# Antibody substitutions at a thioredoxin interface

The target is thioredoxin from Actinomycetes: MATQTLTQQNFDEVITGNDVVLVDFWASWCGPCRSFAPTFEASSEKHTDVVHGKVDTEAEQGLAAAANIRSIPTIMAFREGVLVFAQPGALPPAALEDLVTQVKGLDMDEVRKQIAEQASAAE

The starting antibody Fv, numbered sequentially along each chain: VH: EVQLLESGGGLVQPGGSLRLSCAASGFTISEDDTSWVRQAPGKGLEWVSAIYVFGGRTYYADSVKGRFTISRDNSKNTLYLQMNSLRAEDTAVYYCAKDPDNGDYFSFWGQGTLVTVSS VL: DIVMTQSPDSLAVSLGERATINCKSSQSHYPAMNLFHWLAWYQQKPGQPPKLLIYWEHYQESGVPDRFSGSGSGTDFTLTISSLQAEDVAVYYCQQADITQDTFGQGTKVEIK

Predicted structure:
């Protein structure tokens, strides 16, 4: 499954409509983004049960701002519509593979419980 | 091959100002994130500041916020650290550093330039 | 602010023996998940800039000998040198980032016993 372009119009629908979504926030002028693109594309061809979305931060400045992107590339992972991973920097192929495996293995009841507990503690 | 070369260190009195330079080669400074990290004599590493190419955003350690300004000159492929209101605790070797993946870790470091703040 | 606390402050280990350095973060960016963490380890020899050894908790930087490994969970992280060599005498730093800053541990000096 090839990568899918994400925009402000389809982002929420894609995130909530799929079990696992990886998102690469990128721009064409970003050197590390260009170097990472082949790794992300290869992952999308291997893991056809995982949506691999790309957000062009130049075209989608509002989406990048709402996601609080500080550096690109930034890789996000969503499981059942919940943000479970966000990290600046390109991932080596082995790390991206490990991320997919770990996201699929998450106990989402426990994840939601921990997020709720953090929100209460932060007040 | 990525290379980073710091310059501009020296002796300065408390309250004074100094500007450090980091000449970059092997990459385009306007396309990659870069940081300043310092190390006081006989002490550990302390991150000081970063400039991210995304949005031109800058970040500072609390210890230098309001006194130091990170910037770059893309035409010279050079990173700068403007240091004002210097204090004795700013005495350190200052390194510029970068990660080729724009992650939050540093694969490449310059040799450092010494700043001494003393009366 | 994240505070990174290393232990011990110094460590003496016989050649060929195992050296273990611990690093504790005062907080985690994503405490709800058991994913790899934003943690790096650096080696610094006298008169040299630091050298990256381990990133994202356990991935080796290119060219780093296999005897160096990283591990951790939650806020507790470990650098292990499985068989200490003479060239491993150095100060070792852990490092973690949050949204606004990077933070280093205070360093652990490793010496030959």
């Amino acid at each position: 499954m090839a990568t899918q372009t994400l925009t402000q119009q389809n982002f929420d629908e894609v995130i909530t409509g799929n079990d696992v979504v990886l998102v690469d926030f990128w721009a064409s002028w970003c050197g590390p983004c260009r170097s990472f693109a082949p790794t992300f594309e290869a992952s999308s061809e291997k893991h056809t049960d995982v949506v691999h979305g790309k957000v062009d931060t130049e075209a989608e400045q509002g989406l990048a701002a709402a996601a609080n992107i500080r550096s690109i590339p930034t890789i996000m992972a969503f499981r059942e519509g919940v943000l479970v991973f966000a990290q600046p920097g390109a991932l080596p192929p082995a790390a991206l593979e490990d991320l997919v495996t770990q996201v699929k293995g998450l106990d989402m009841d426990e994840v939601r419980k921990q997020i709720a507990e953090q929100a209460s503690a932060a007040e | 091959e990525v290379q980073l070369l710091e310059s501009g260190g020296g002796l300065v009195q408390p309250g004074g100002s100094l500007r450090l330079s980091c000449a970059a080669s092997g990459f385009t400074i306007s396309e990659d994130d870069t940081s300043w990290v310092r190390q006081a004599p006989g002490k550990g590493l302390e991150w000081v500041s970063a400039i991210y190419v995304f949005g031109g955003r800058t970040y500072y350690a609390d210890s230098v916020k309001g006194r130091f300004t990170i910037s770059r000159d893309n035409s010279k492929n050079t990173l700068y650290l403007q240091m004002n209101s210097l204090r004795a605790e700013d005495t350190a070797v200052y390194y510029c550093a970068k990660d080729p993946d724009n992650g939050d870790y540093f694969s490449f470091w310059g040799q450092g330039t010494l700043v001494t703040v003393s009366s | 602010d994240i505070v990174m606390t290393q232990s011990p402050d110094s460590l003496a280990v016989s050649l060929g023996e195992r050296a273990t350095i611990n690093c504790k973060s005062s907080q985690s960016h994503y405490p709800a998940m058991n994913l790899f963490h934003w943690l790096a380890w650096y080696q610094q020899k006298p008169g040299q800039p630091p050298k990256l050894l381990i990133y994202w908790e356990h991935y080796q930087e290119s060219g780093v000998p296999d005897r160096f490994s990283g591990s951790g969970s939650g806020t507790d992280f470990t650098l292990t040198i499985s068989s200490l060599q003479a060239e491993d005498v150095a100060v070792y730093y852990c490092q973690q980032a949050d949204i606004t800053q990077d933070t280093f541990g205070q360093g652990t000096k490793v010496e030959i016993k």

All structures and outcomes here are computed predictions, and none has been checked by experiment.

## Around target Trp29, Pro32 and Arg70

What does heavy E31T do, replacing a glutamate that forms a salt bridge with target Arg34?

Prediction: Affinity is expected to stay about level, so the starting design remains the current lead. Thr31 only grazes target Trp29, Gly31 and Pro32, suggesting that the salt bridge is dispensable.

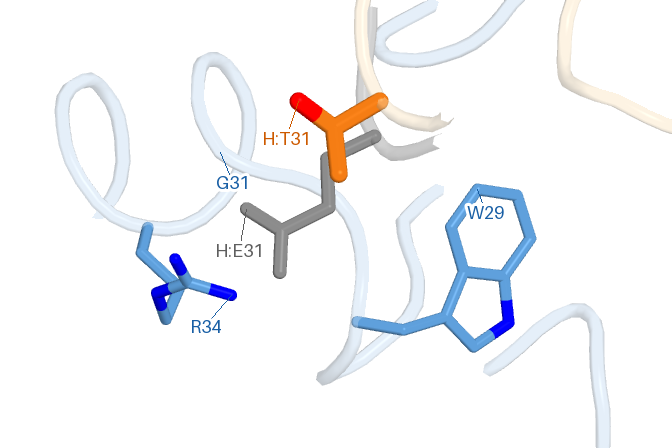
Heavy E31T beside target Trp29, Gly31 and Arg34, with the old side chain gray, the new one orange and target residues blue. Each close-up shows one of several predicted models, with close polar atoms joined by dashes; only those that persist from model to model count as bonds in the text.

What about heavy N102I with light Y55I? Asn102 rests on target Pro32 and hydrogen-bonds to the Ile72 backbone, while framework Tyr55 brushes target Pro92.

Prediction: The modelled interface deteriorates sharply, with no reliable binding position. Isoleucine cannot make the asparagine's side-chain hydrogen bond, a plausible cause, though either substitution could be responsible.

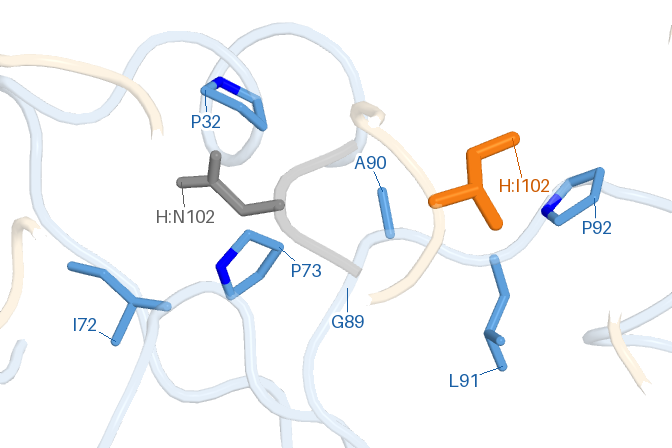
Heavy N102I, laid onto the earlier design's pose, near target Pro32, Ile72 and Pro73.

How do heavy P100I and light I99F fare? Pro100 skims target Pro32, and Ile99 lies against target Arg70.

Prediction: The score hardly moves. Heavy Ile100 makes no lasting contact, while light Phe99 packs against Arg70 and adds a backbone hydrogen bond. Heavy Asp104 loses its salt bridge to Arg70, so these changes may offset each other.

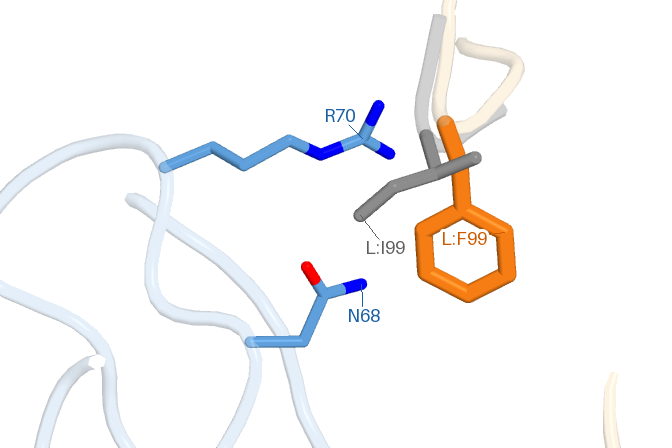
Light I99F beside target Asn68 and Arg70.

Does heavy D101N matter, where the aspartate touches target Ala90 and shares a backbone hydrogen bond with it?

Prediction: The design ties with the current lead. Asn101 keeps both interactions, as makes sense when the bond uses main-chain atoms rather than charge.

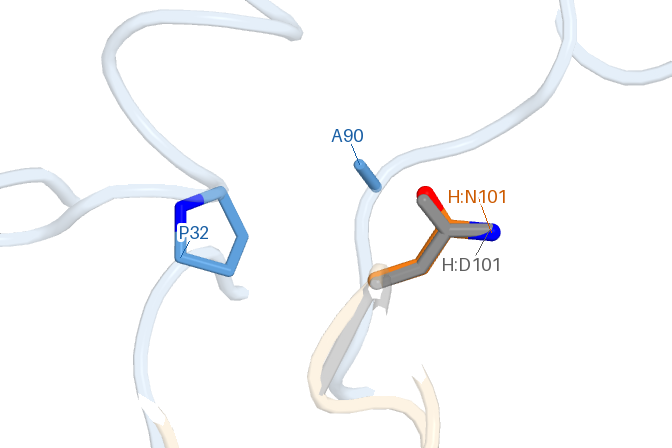
Heavy D101N with target Pro32 and Ala90.

## The light-chain loops

What follows from light Q101F, at a glutamine that just reaches target Arg70?

Prediction: Modelled affinity is essentially unchanged. The new ring finds no stable partner on the target, so its extra surface probably goes unused.

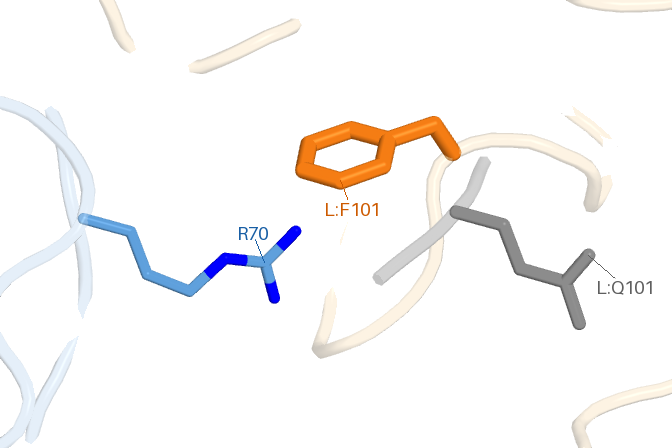
Light Q101F near target Arg70.

And light I99V, which shortens a side chain packed against target Arg70?

Prediction: The modelled interface holds steady. Valine still reaches Arg70, apparently without needing the extra carbon.

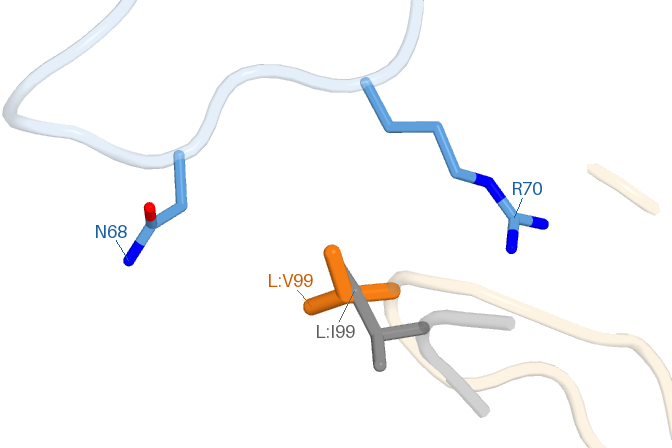
Light I99V beside target Asn68 and Arg70.

What happens with light Y30F and T100Y? Tyr30 touches target Ala86 and hydrogen-bonds to its backbone, while Thr100 grazes target Arg70.

Prediction: The pair scores about even with the current lead. Phe30 gives up the hydrogen bond but lies along target Val84, Phe85 and Ala86, perhaps a fair exchange. Tyr100 only brushes target Asn68 and Arg70.

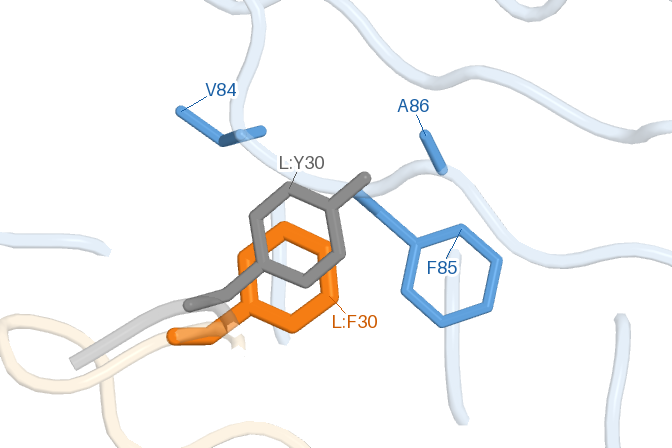
Light Y30F with target Val84, Phe85 and Ala86.

## The heavy-chain loops and their light-chain partners

How does a design with heavy R57Y and P100G compare? Arg57 hydrogen-bonds to the backbone of target Ile69, and Pro100 has marginal contact with target Pro32.

Prediction: It is far inferior by the score and has no dependable placement on the target. Tyrosine may fail to replace arginine's hydrogen bond, or glycine may loosen CDR-H3 in a way isoleucine did not.

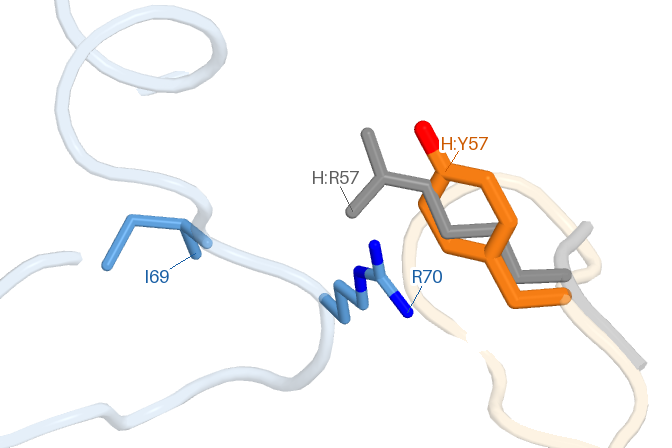
Heavy R57Y near target Ile69 and Arg70.

What of heavy P100L with light Y55F, at residues that graze target Pro32 and Pro92 respectively?

Prediction: Little changes in expected affinity, and the starting design still leads. Leu100 has no persistent contact, while Phe55 settles against Pro92. Both the heavy-chain proline and the tyrosine's hydroxyl seem optional.

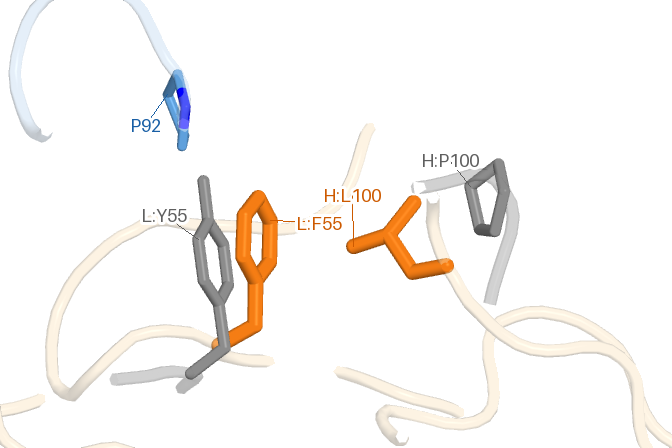
Light Y55F and heavy P100L, shown with target Pro92.

What comes of heavy V53F and light D98T? Val53 leans on target Trp29, and Asp98 has a backbone hydrogen bond with target Arg70.

Prediction: This pair is expected to reduce affinity. Thr98 keeps the bond, and Phe53 reaches target Cys30 as well as Trp29. However, heavy Phe54 loses contact with target Ser71, and heavy Asn102 with Pro32. The larger ring may displace its neighbours, although the lost aspartate could also matter.

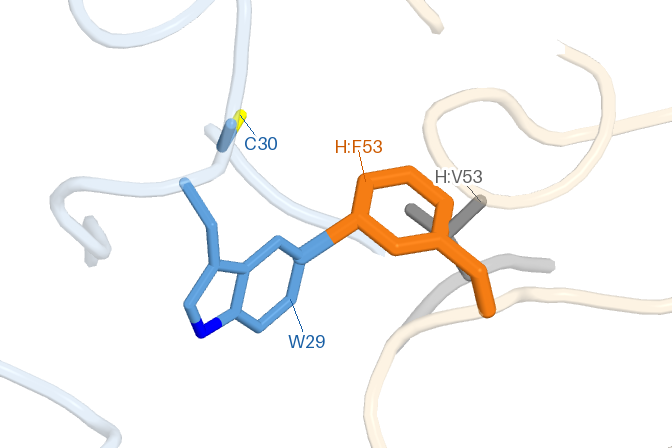
Heavy V53F against target Trp29 and Cys30.

What does heavy D32Y do, where an aspartate sits against target Pro32?

Prediction: Modelled affinity rises substantially, and this design becomes the current lead. Tyr32 covers both target Gly31 and Pro32. An aromatic face probably suits their largely nonpolar surface better than a carboxylate, which is costly to strip of water. The gain comes even though heavy Asp104 loses its salt bridge to target Arg70.

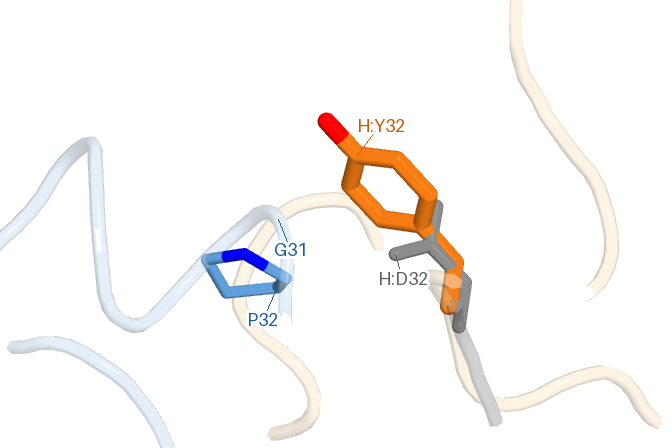
Heavy D32Y against target Gly31 and Pro32.

With Tyr32 in place, how do heavy V53A and F54Y fare? Val53 touches target Trp29, while Phe54 meets target Thr57 and the stretch from Ile69 to Ile72.

Prediction: The modelled interface improves, and both substitutions join the current lead. Ala53 still touches Trp29, and Tyr54 adds Trp29 to the old ring's contacts. Heavy Glu31 also packs against target Trp29 and Gly31. A smaller residue at 53 may let the loops sit closer, but this design alone cannot separate the two effects.

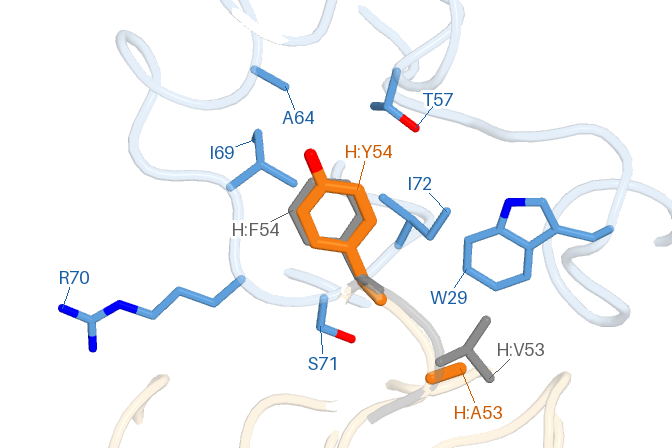
Heavy F54Y and V53A among target Trp29, Thr57 and Ile69 to Ile72.

What about heavy D104G with light F36L? By now Asp104 merely skims target Pro88, while Phe36 lies against target Phe85 and Ala95.

Prediction: The design is superior by the score and takes over as the current lead. Gly104 has no lasting contact, but Leu36 retains both partners and adds target Leu91. Light His29 gains a hydrogen bond to target Gln87, while light Tyr30 loses its bond to Ala86. Leucine may fit this hydrophobic patch better, or removing an unpaired charge may help.

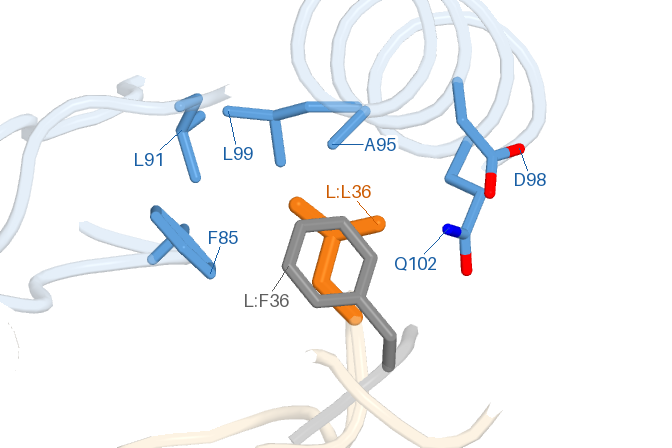
Light F36L among target Phe85, Leu91, Ala95 and Leu99.

## Target Gln118 and the Arg70 loop

Does light Y30P make a difference, now that the tyrosine only brushes target Gln118?

Prediction: Expected affinity stays much the same, and the current lead stands. Proline brushes Gln118 too, suggesting a peripheral position. The bond from light His29 to target Gln87 disappears at no evident cost.

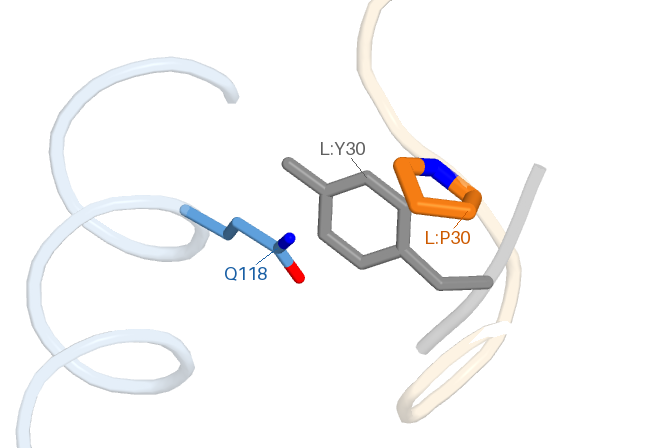
Light Y30P near target Gln118.

What does light I99N do to a residue packed against target Arg70 and Pro88?

Prediction: The score barely shifts. Asn99 keeps only the Pro88 contact, and light His29 again loses its bond. With phenylalanine and valine also accepted earlier, this position looks permissive.

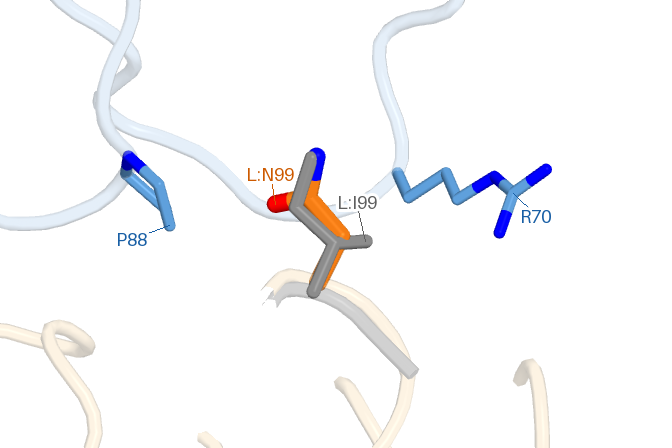
Light I99N with target Arg70 and Pro88.

How about heavy Y52R, replacing a ring that rests on target Arg70 and Ser71?

Prediction: Modelled affinity is comparable to the current lead's. Arg52 scarcely reaches either residue, and the contacts do not explain why weaker packing and a positive charge near Arg70 cost so little.

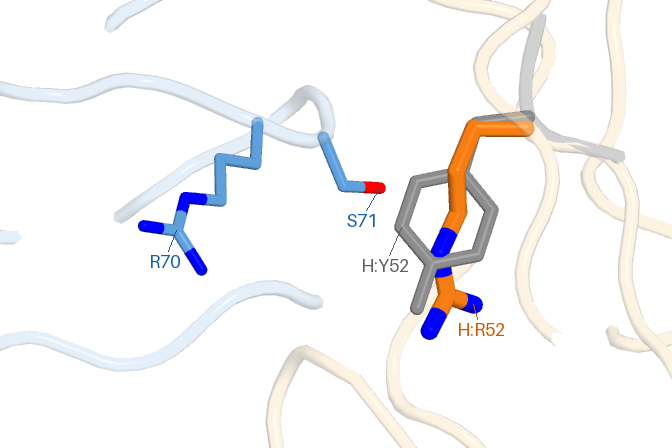
Heavy Y52R beside target Arg70 and Ser71.

What happens with the reversal heavy Y54F, where tyrosine contacts target Trp29, Thr57 and Ile69 to Ile72?

Prediction: The two designs score about alike, so Tyr54 stays. Phenylalanine keeps all those contacts, though the bond from light His29 drops out. The hydroxyl appears unnecessary, which points to V53A as the likelier source of that pair's earlier gain.

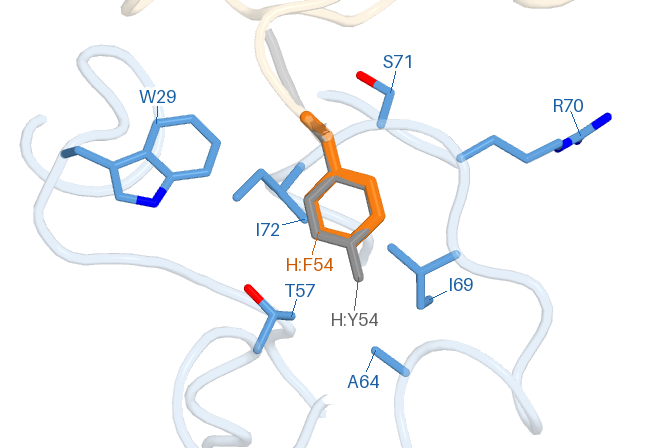
Heavy Y54F among target Trp29, Thr57 and Ile69 to Ile72.

## The whole interface

The best design carries heavy D32Y, V53A, F54Y and D104G plus light F36L. It has a confidently modelled interface and is far superior to the start by the score.

Its sequence: VH: EVQLLESGGGLVQPGGSLRLSCAASGFTISEYDTSWVRQAPGKGLEWVSAIYAYGGRTYYADSVKGRFTISRDNSKNTLYLQMNSLRAEDTAVYYCAKDPDNGGYFSFWGQGTLVTVSS VL: DIVMTQSPDSLAVSLGERATINCKSSQSHYPAMNLLHWLAWYQQKPGQPPKLLIYWEHYQESGVPDRFSGSGSGTDFTLTISSLQAEDVAVYYCQQADITQDTFGQGTKVEIK

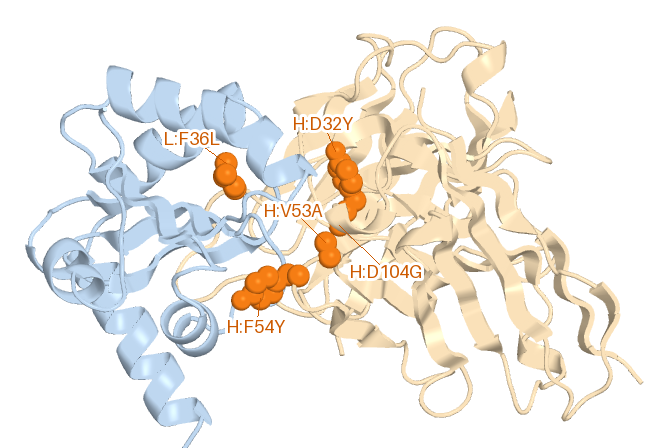
The final complex, with the target pale blue, the binder pale orange and side chains that differ from the start as orange spheres.

The predictions most clearly favor tyrosine at heavy 32, covering target Gly31 and Pro32. They also favor a small residue at heavy 53 beside target Trp29, with either aromatic ring, phenylalanine or tyrosine, at heavy 54 along target Ile69 to Ile72. On the light chain, Leu35 and Leu36 supply nonpolar packing around target Phe85, though the predicted benefit of Leu36 cannot be separated from that of heavy Gly104.

Heavy Arg57 and Asn102 are worth keeping as hydrogen-bond partners for the target backbone, while the salt bridges to target Arg34 and Arg70 look expendable. What to avoid is known only from paired substitutions: bulk at heavy 53 with threonine at light 98, isoleucine at heavy 102 and light 55, and tyrosine at heavy 57 with glycine at heavy 100.